# A minibinder against a DUF1934 domain from Anaerovibrio

An arginine stands out at this site, a long, charged side chain on a β-strand among largely hydrophobic neighbours. It belongs to the target, a DUF1934 domain-containing protein from Anaerovibrio.

Target sequence: MGLEGNMIKIMVSTTGHQRGSDGIVEKVDHQTEGQYYCRNGKHYIKYCDDSLTKDDSVRTTLKTDGGDFFVFRRGAVDTDMRFSLGKTTSTLYRTPYSIMEIKISTKRLAIDIGEATGQVDLCYDMAVNDTLVGEYELQIKIIPSACKQAASPGAPR

Starting binder, 67 residues: MRSRSPRYRLYFIFFFFEFDVPVDADEDDEGKLLKEFYDFFKAYLKKNGRFRPRAFKRAFEKKLRKR

Co-folded model of the target and the binder:
């Protein structure tokens, strides 16, 4: 049976680089608290981020079974992204104010996720409305958190 | 970490685009700011046919100062 109902609190860390058309490299460094569960042989990583407005959050779900890597976003942004090694995939990136077409060409994808611990290494080109916006090299790491379910008001999220 | 006017972060895929709002922004105007950002971003891509993140950021922040 592969069903796992237990949710595990984790820290989700994204690091990497973005290189634009000007050749200038910008670093990415983002950390947030999230949740991990495994269901039917698939790994799910869920977390929230603020958008430009404090009233609108973005709920993100990362999903993988070791093959393709999926990113689902809901809230202030609605999009379904698929990263598939050696392929170009497309999706709509929806906000209350705009719809853009995103094309992702996945150049590297390595997935090493176990029980609430591991990482995803990802390299891709991204185009928005047919304009190349950059090349991205990212490492997404997860590790279990010692925090209890009932968080105090002062705890980092 | 510098103390400033509200710093806004546009979460775009796995990257975010940070910029400062140099005016006393009313929270009720944040939706208007988001619309301006996306309109400017799309226009910038269409007009230039390429994306230069630092040039884009400077152009958008300059637009914000003129509001």
């Amino acid at each position: 049976m592969g069903l796992e109902g237990n949710m595990i609190k984790i820290m989700v860390s994204t690091t990497g680089h973005q290189r634009g058309s000007d050749g200038i490299v910008e670093k990415v460094d983002h950390q947030t608290e999230g949740q991990y569960y495994c269901r039917n042989g698939k790994h799910y990583i869920k977390y929230c981020d603020d958008s430009l407005t404090k009233d609108d959050s973005v709920r993100t779900t990362l999903k993988t079974d070791g093959g393709d890597f999926f990113v689902f976003r809901r809230g202030a942004v609605d999009t379904d992204m698929r990263f598939s090694l050696g392929k170009t995939t497309s999706t709509l990136y929806r906000t209350p104010y705009s719809i853009m077409e995103i094309k992702i060409s996945t150049k590297r994808l390595a997935i090493d996720i176990g029980e609430a611990t591991g990482q995803v290494d990802l390299c891709y080109d991204m185009a928005v409305n047919d304009t190349l916006v950059g090349e991205y090299e990212l490492q997404i790491k997860i590790i279990p958190s010692a925090c209890k379910q009932a968080a105090s008001p002062g705890a980092p999220r | 970490m510098r103390s400033r006017s509200p710093r806004y972060r546009l979460y775009f895929i796995f990257f975010f685009f940070e910029f400062d709002v140099p005016v006393d922004a009313d929270e009720d105007d944040e939706g208007k700011l988001l619309k301006e950002f996306y309109d400017f971003f799309k226009a910038y891509l269409k007009k230039n046919g390429r994306f230069r993140p630092r040039a884009f950021k400077r152009a958008f922040e300059k637009k914000l100062r003129k509001r």

All structures and outcomes described here were computed, and remain predictions untested by measurement.

The binder presented two strands, whose connecting loop lay against that arginine, the target's R73. Its first helix ran past the target's Y97 and M100, and its second reached the target's E26. Every change below was made in the binder, on the best design so far, and judged against that design.

## Round 1: F14Y, Y38S

The binder's F14 sat among the target's L62, F69, V71, F83, L138 and I140, while Y38 lay on target T95, S98 and M100. With F14Y and Y38S, predicted binding fell sharply. The complex could not be modelled reliably. A hydroxyl in a greasy pocket or the loss of the helix's broad ring could each have been costly.

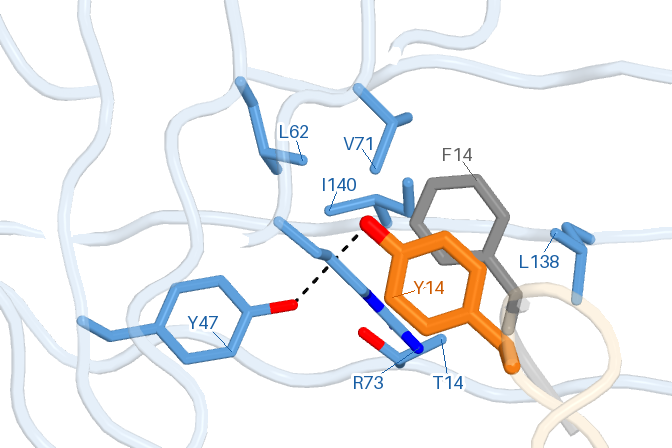
F14Y beside target L62, V71, L138 and I140, with the old side chain gray, the new one orange and target residues blue. The close-ups each come from a single predicted structure, whose polar contacts are dashed; the text follows the consensus of the predictions, so the two can differ.

## Round 2: F12A, R50S

F12 rested on the target's Y93, M100, M126 and V128, and R50 on target S21. With F12A and R50S applied, binding was presumably maintained. Both small residues only grazed the target, and the binder shifted. It lost its backbone hydrogen bond to target R73 but gained one from F51 to target S21, which may have compensated.

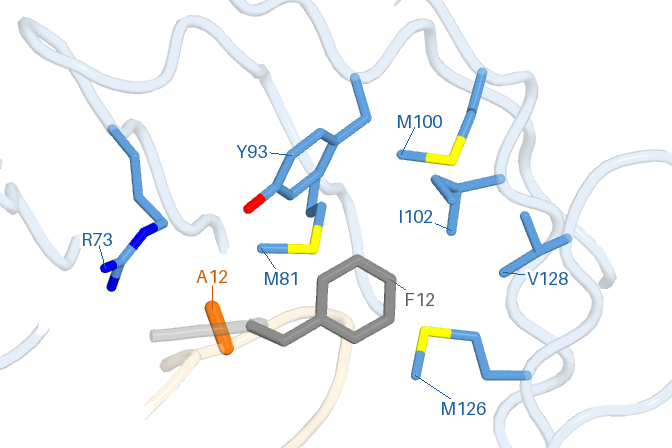
F12A near target Y93, M100, M126 and V128.

## Round 3: Y11R, L34F, F51M

Y11 hydrogen-bonded to the target's D49 and Y93 and leaned on R73. L34 touched target L52 and Y97, and F51 touched target V133. With Y11R, L34F and F51M, the model suggested much weaker binding. No trustworthy placement emerged. An arginine beside the target's own R73 might have been repelled, though the other changes could not be excluded.

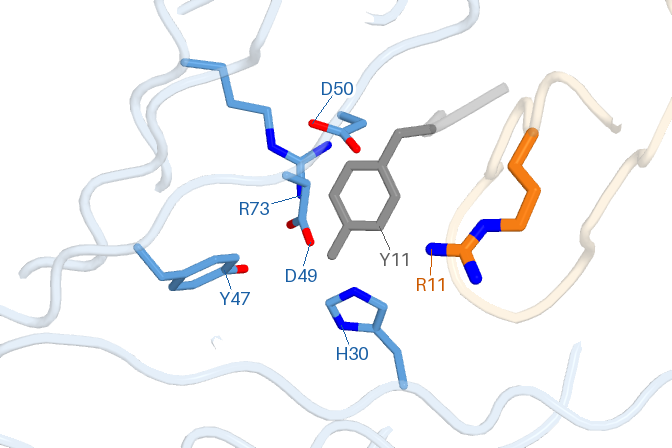
Y11R near target D49 and R73, with the variant laid onto the earlier design's pose.

## Round 4: F12L, L34E, L45Y

F12 adjoined the target's M100 and M126, L34 its L52 and Y97, and L45 its V128, T131 and V133. The expected effect of F12L, L34E and L45Y was a far looser hold. The binding geometry was unresolved. Glutamate might have faced the acidic target loop around D56, and tyrosine might have crowded the patch that leucine had fitted.

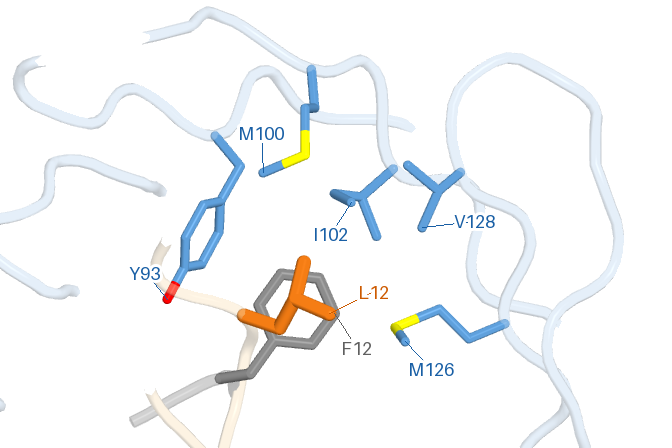
F12L among target Y93, M100, M126 and V128.

## Round 5: F12L, Y38F

The rings of F12 and Y38 both met the target's M100, and Y38 also reached its T95 and S98. When F12L and Y38F were made, predicted binding went down. Without a dependable model of the complex, the cause stayed open. Two modest trims around the same methionine may have added up.

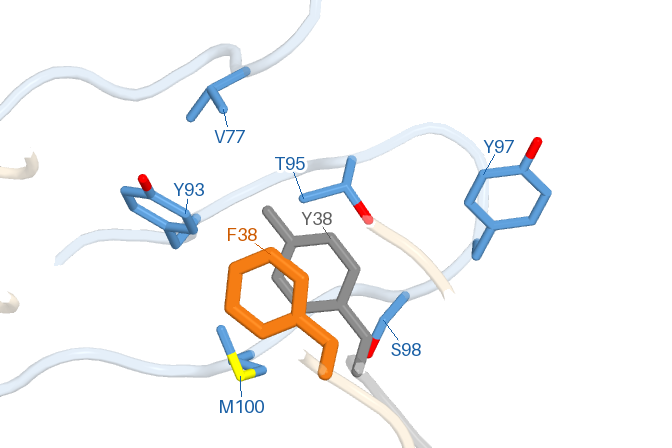
Y38F beside target T95, S98 and M100.

## Round 6: R9K, F14L, K42R

R9 only brushed the target, F14 filled the hydrophobic pocket, and K42 lay on target M100 while hydrogen-bonding to target S98. With R9K, F14L and K42R applied, binding was predicted to be reduced. Each change preserved charge or hydrophobic character, yet the binder's position became uncertain. No contacts were available to explain the loss.

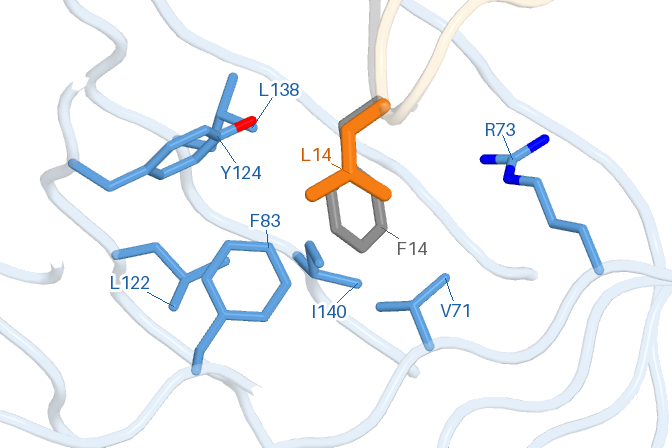
F14L near target V71, F83 and L138.

## Round 7: R9N, F19Y

R9 skirted the target's H30 and D50 to L52, and F19 rested on that same L52. With R9N and F19Y, the modelled binder held on about as before. N9 scarcely reached target L52 and Y19 made no lasting contact, suggesting that both positions were peripheral.

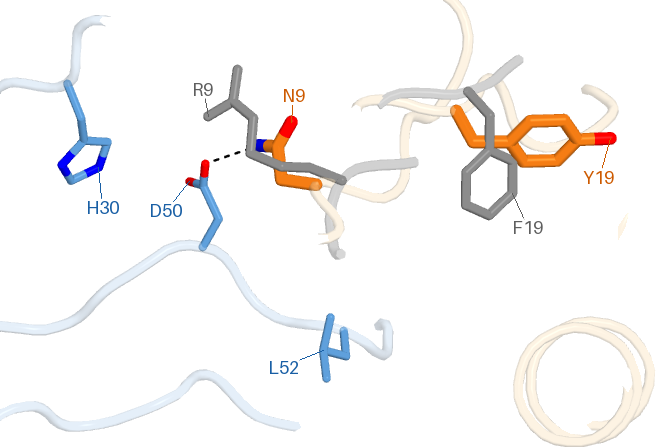
R9N and F19Y near target H30, D50 and L52.

## Round 8: L10I, F19I, K42Q

L10 and F19 both touched the target's L52, and K42 bonded to its S98. After L10I, F19I and K42Q, the predicted hold was neither tighter nor looser. Neither isoleucine kept a steady contact. Q42 still lay on target M100 and now hydrogen-bonded to target N129, so a long polar side chain apparently served here without a charge.

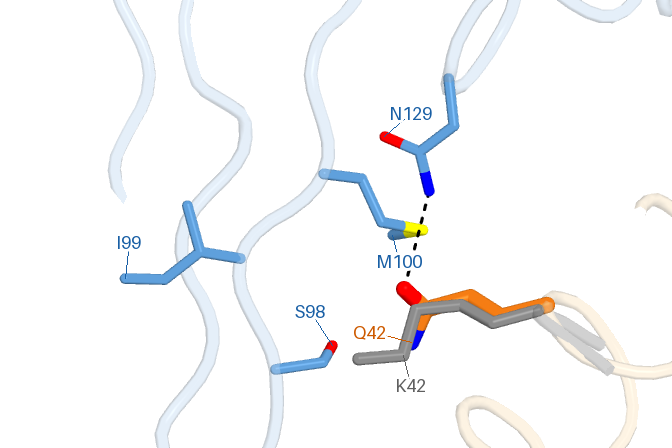
Target S98, M100 and N129 around K42Q.

## Round 9: I13E, F15L, Y38W

I13 contacted the target's M81, Y93 and M126, with its backbone bonded to R73. F15 lay on target Q18, V28 and Y136, and Y38 on target T95, S98 and M100. When I13E, F15L and Y38W were made, predicted binding stayed put.

E13 formed a salt bridge with target R73 and a hydrogen bond to target Y93, and W38 extended to target Y97. However, L15 made only glancing contact, and F14 lost target V71 and F83. The polar gains may have been offset by poorer packing.

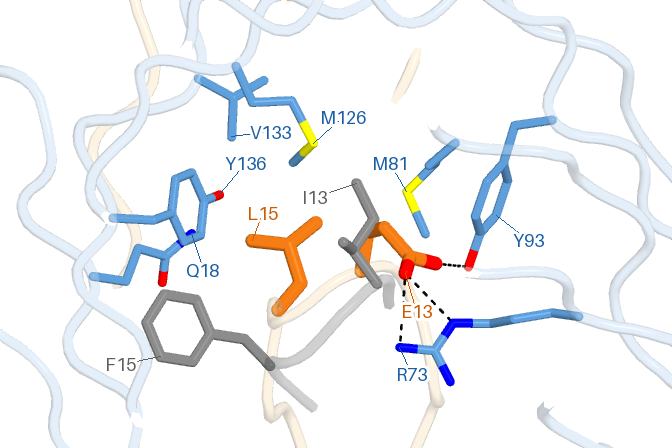
I13E and F15L with target Q18, R73, Y93 and Y136.

## Round 10: L10D, F14L, F19V

L10 and F19 lay against the target's L52, and F14 occupied the pocket. With L10D, F14L and F19V applied, binding was presumably unchanged. L14 largely left the pocket, but the binder's F16 picked up target G16 and L138, perhaps standing in for it. D10 gained a backbone hydrogen bond to target R73 while approaching the like-charged target D49. V19 had no steady partner.

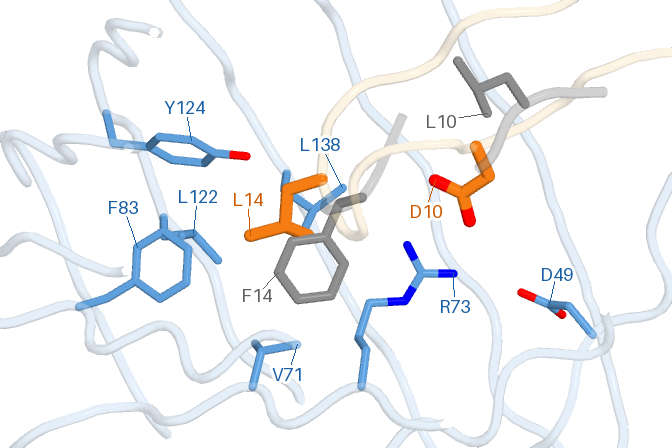
F14L and L10D near target D49, V71, R73 and L138.

## Round 11: F19V, F41Y

F19 touched the target's L52, and F41 its M100 and V128. With F19V and F41Y, the binder was expected to bind far less avidly. No convincing complex was obtained. Since F19V had been tolerated in round 10, albeit in different company, suspicion fell on F41Y, whose hydroxyl would have faced a nonpolar surface.

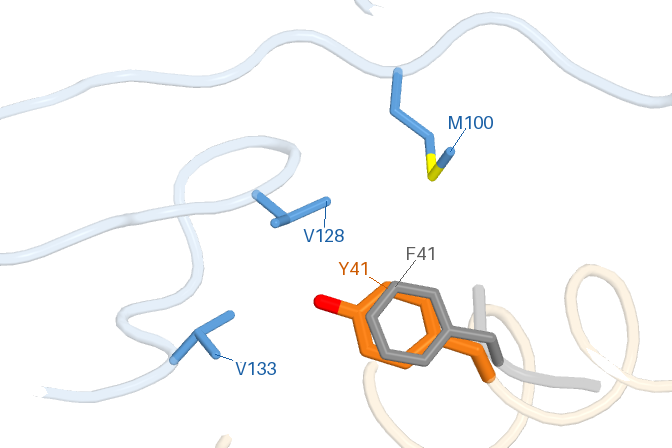
F41Y against target M100, V128 and V133.

## Round 12: F15H, K42S

F15 covered the target's Q18, V28 and Y136, while K42 reached its S98 and M100. The computed effect of F15H and K42S was a looser hold. The binder could not be placed with confidence. Histidine is more polar than phenylalanine, and serine was probably too short to cover the methionine. Either could have mattered.

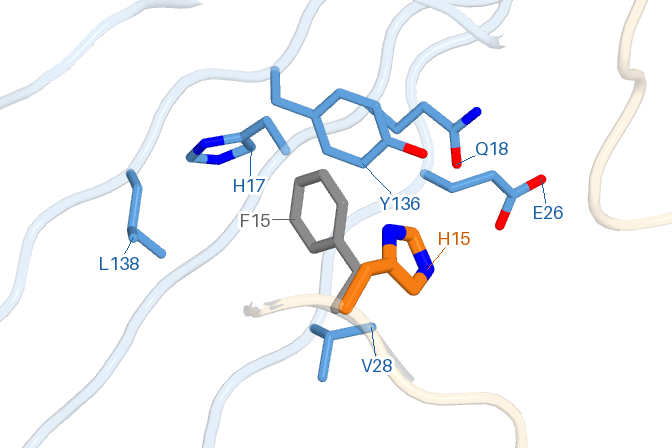
F15H near target Q18, V28 and Y136.

## Round 13: F15N, Y38L, K42Y

F15 lay by the target's V28 and Y136, and Y38 and K42 shared its S98 and M100. When F15N, Y38L and K42Y were made, predicted binding declined. The arrangement was again uncertain. As in round 12, a polar residue at binder position 15 accompanied a loss, but the helix changes prevented assigning blame.

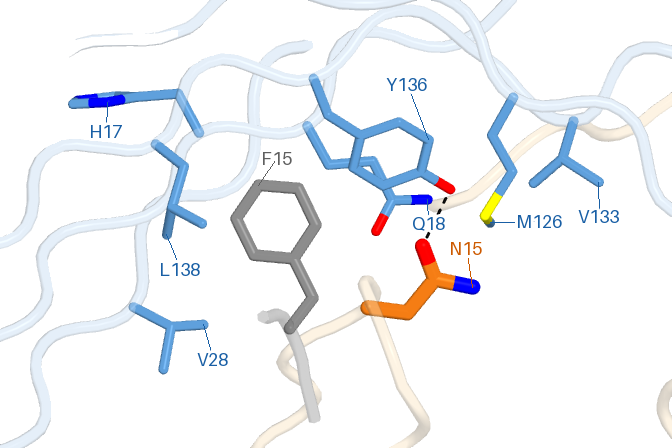
F15N with target Q18, V28, Y136 and L138.

## Round 14: F12L, I13G

F12 and I13 both pressed on the target's Y93 and M126, and the backbone of I13 bonded to its R73. With F12L and I13G applied, predicted binding was greatly enhanced, and this became the best design so far.

G13 kept the bond to target R73, while L12 lay on target M126 and made a backbone hydrogen bond to target Y124. The binder's L10 and Y11 now packed against target Y93, and F14 reached target L122. Glycine's small size and conformational freedom may have let the hairpin settle more closely. F12L had accompanied losses in rounds 4 and 5, which pointed to glycine or the pairing, although neither change was tried alone.

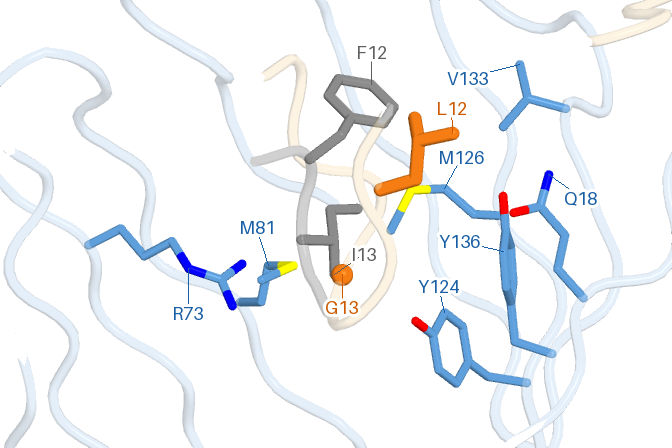
F12L and I13G near target R73, M81, Y124 and M126.

## Round 15: L34K, K35R, R50G

In the design carrying L12 and G13, both L34 and K35 touched the target's Y97, and R50 its S21. With L34K, K35R and R50G, the binder was predicted to bind more avidly, and all three changes were carried forward.

K34 formed a salt bridge with target D56 and, like R35, lay against target Y97. Lysine plausibly suited this spot by offering a hydrocarbon stem to the ring and a positive tip to the acid, consistent with the loss that accompanied L34E. G50 hardly touched the target, but neighbouring F51 gained a backbone hydrogen bond to target S21. The gain, which came despite L12 losing its bond to target Y124, could not be credited to one change.

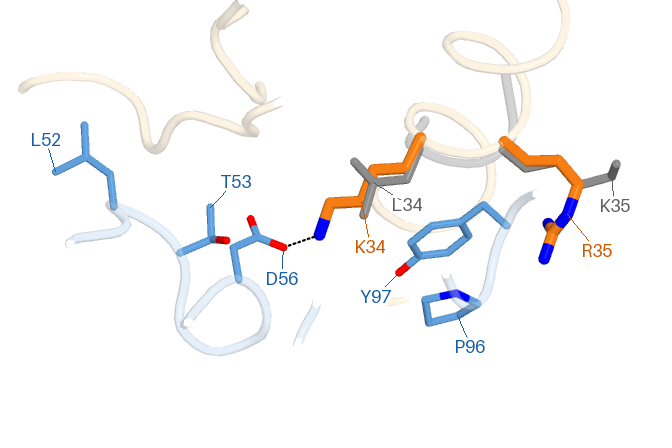
L34K and K35R beside target D56 and Y97.

## Round 16: L45V, R54K

L45 spanned the target's V128, T131 and V133, and R54 formed a salt bridge with its E26. The predicted effect of L45V and R54K was a much looser hold. V45 no longer reached target V128, and K54 only skimmed target I24 and E26. Both replacements were shorter, and lost reach probably mattered.

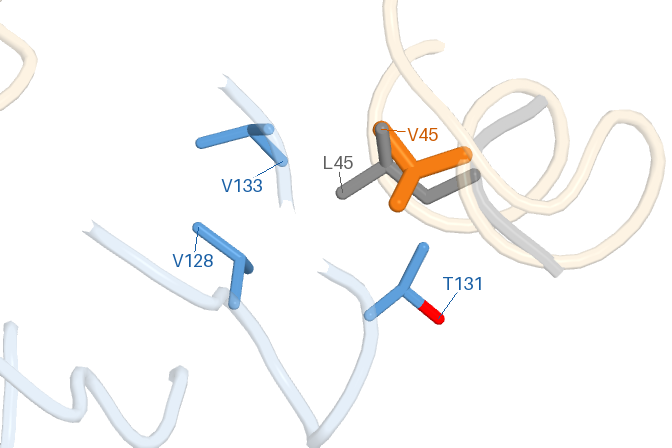
L45V facing target V128, T131 and V133.

## Round 17: D28K, R54K, E61A

D28 and E61 had no lasting target contacts, whereas R54 paired with the target's E26. When D28K, R54K and E61A were made, predicted binding dropped steeply. K28 and A61 stayed clear of the target, and K54 touched target E26 without a salt bridge. Arginine's broad guanidinium group seemed the better partner, though the other changes might have disturbed the binder's helices.

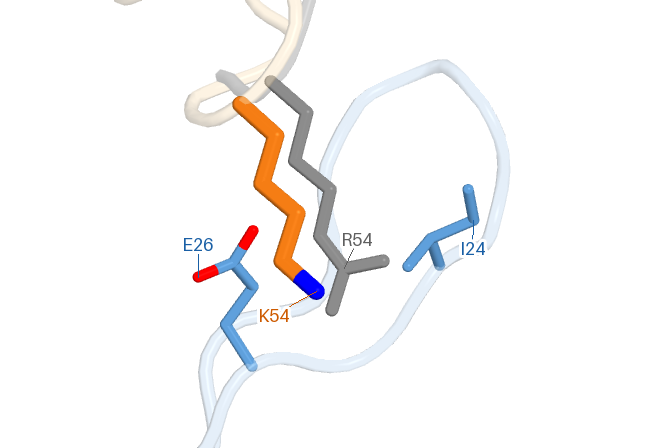
R54K near target I24 and E26.

## Round 18: F15I, R52S, R54K

F15 rested on the target's Q18, V28 and Y136, R52 on its D22, and R54 bridged to its E26. With F15I, R52S and R54K applied, binding was presumably reduced. I15 exchanged target Q18 for L138, and S52 hydrogen-bonded to target D22. K54 again failed to form the salt bridge, making it the likeliest common cause of these losses, although it was never isolated.

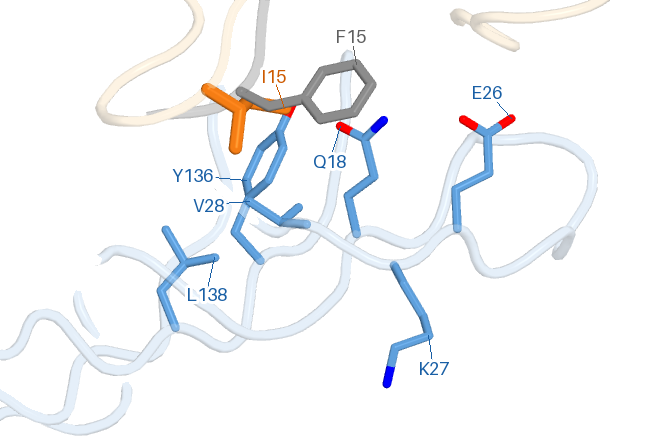
F15I among target Q18, V28, Y136 and L138.

## The resulting design

The best design overall came from round 15 and carried F12L, I13G, L34K, K35R and R50G. Its interface was modelled with confidence, and its predicted binding far exceeded that of the start.

Final sequence: MRSRSPRYRLYLGFFFFEFDVPVDADEDDEGKLKREFYDFFKAYLKKNGGFRPRAFKRAFEKKLRKR

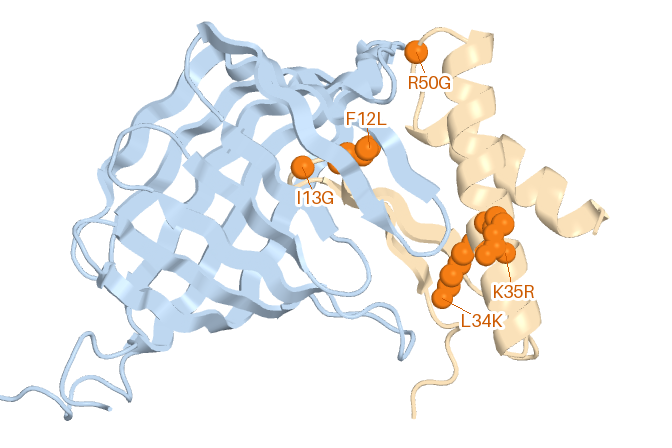
The final complex, with the target pale blue, the binder pale orange and side chains that differ from the start as orange spheres.

## What the target wanted

The predictions favored a hairpin with leucine and glycine at binder positions 12 and 13, its backbone bonded to the target's R73. On one side, Y11 engaged target D49 and Y93. On the other, F14 filled the pocket around target L62, F69 and V71, and a hydrophobic residue at 15 faced target V28 and Y136.

Along the first helix, they favored positive side chains at 34 and 35 near target D56 and Y97, a large aromatic at 38, and phenylalanine at 41 with a long polar residue at 42 over target M100. Leucine at 45 covered target V128 and V133. Further on, the backbone of F51 met target S21, and arginine at 54 paired with target E26. Binder positions 9, 10, 19 and 50 were more forgiving.

The predictions argued against tyrosine at 14 or 41, arginine at 11, polar residues at 15, an acid at 34, shorter side chains at 38 or 45, and lysine at 54. Each of these appeared only alongside other changes, so the cautions remained inferences.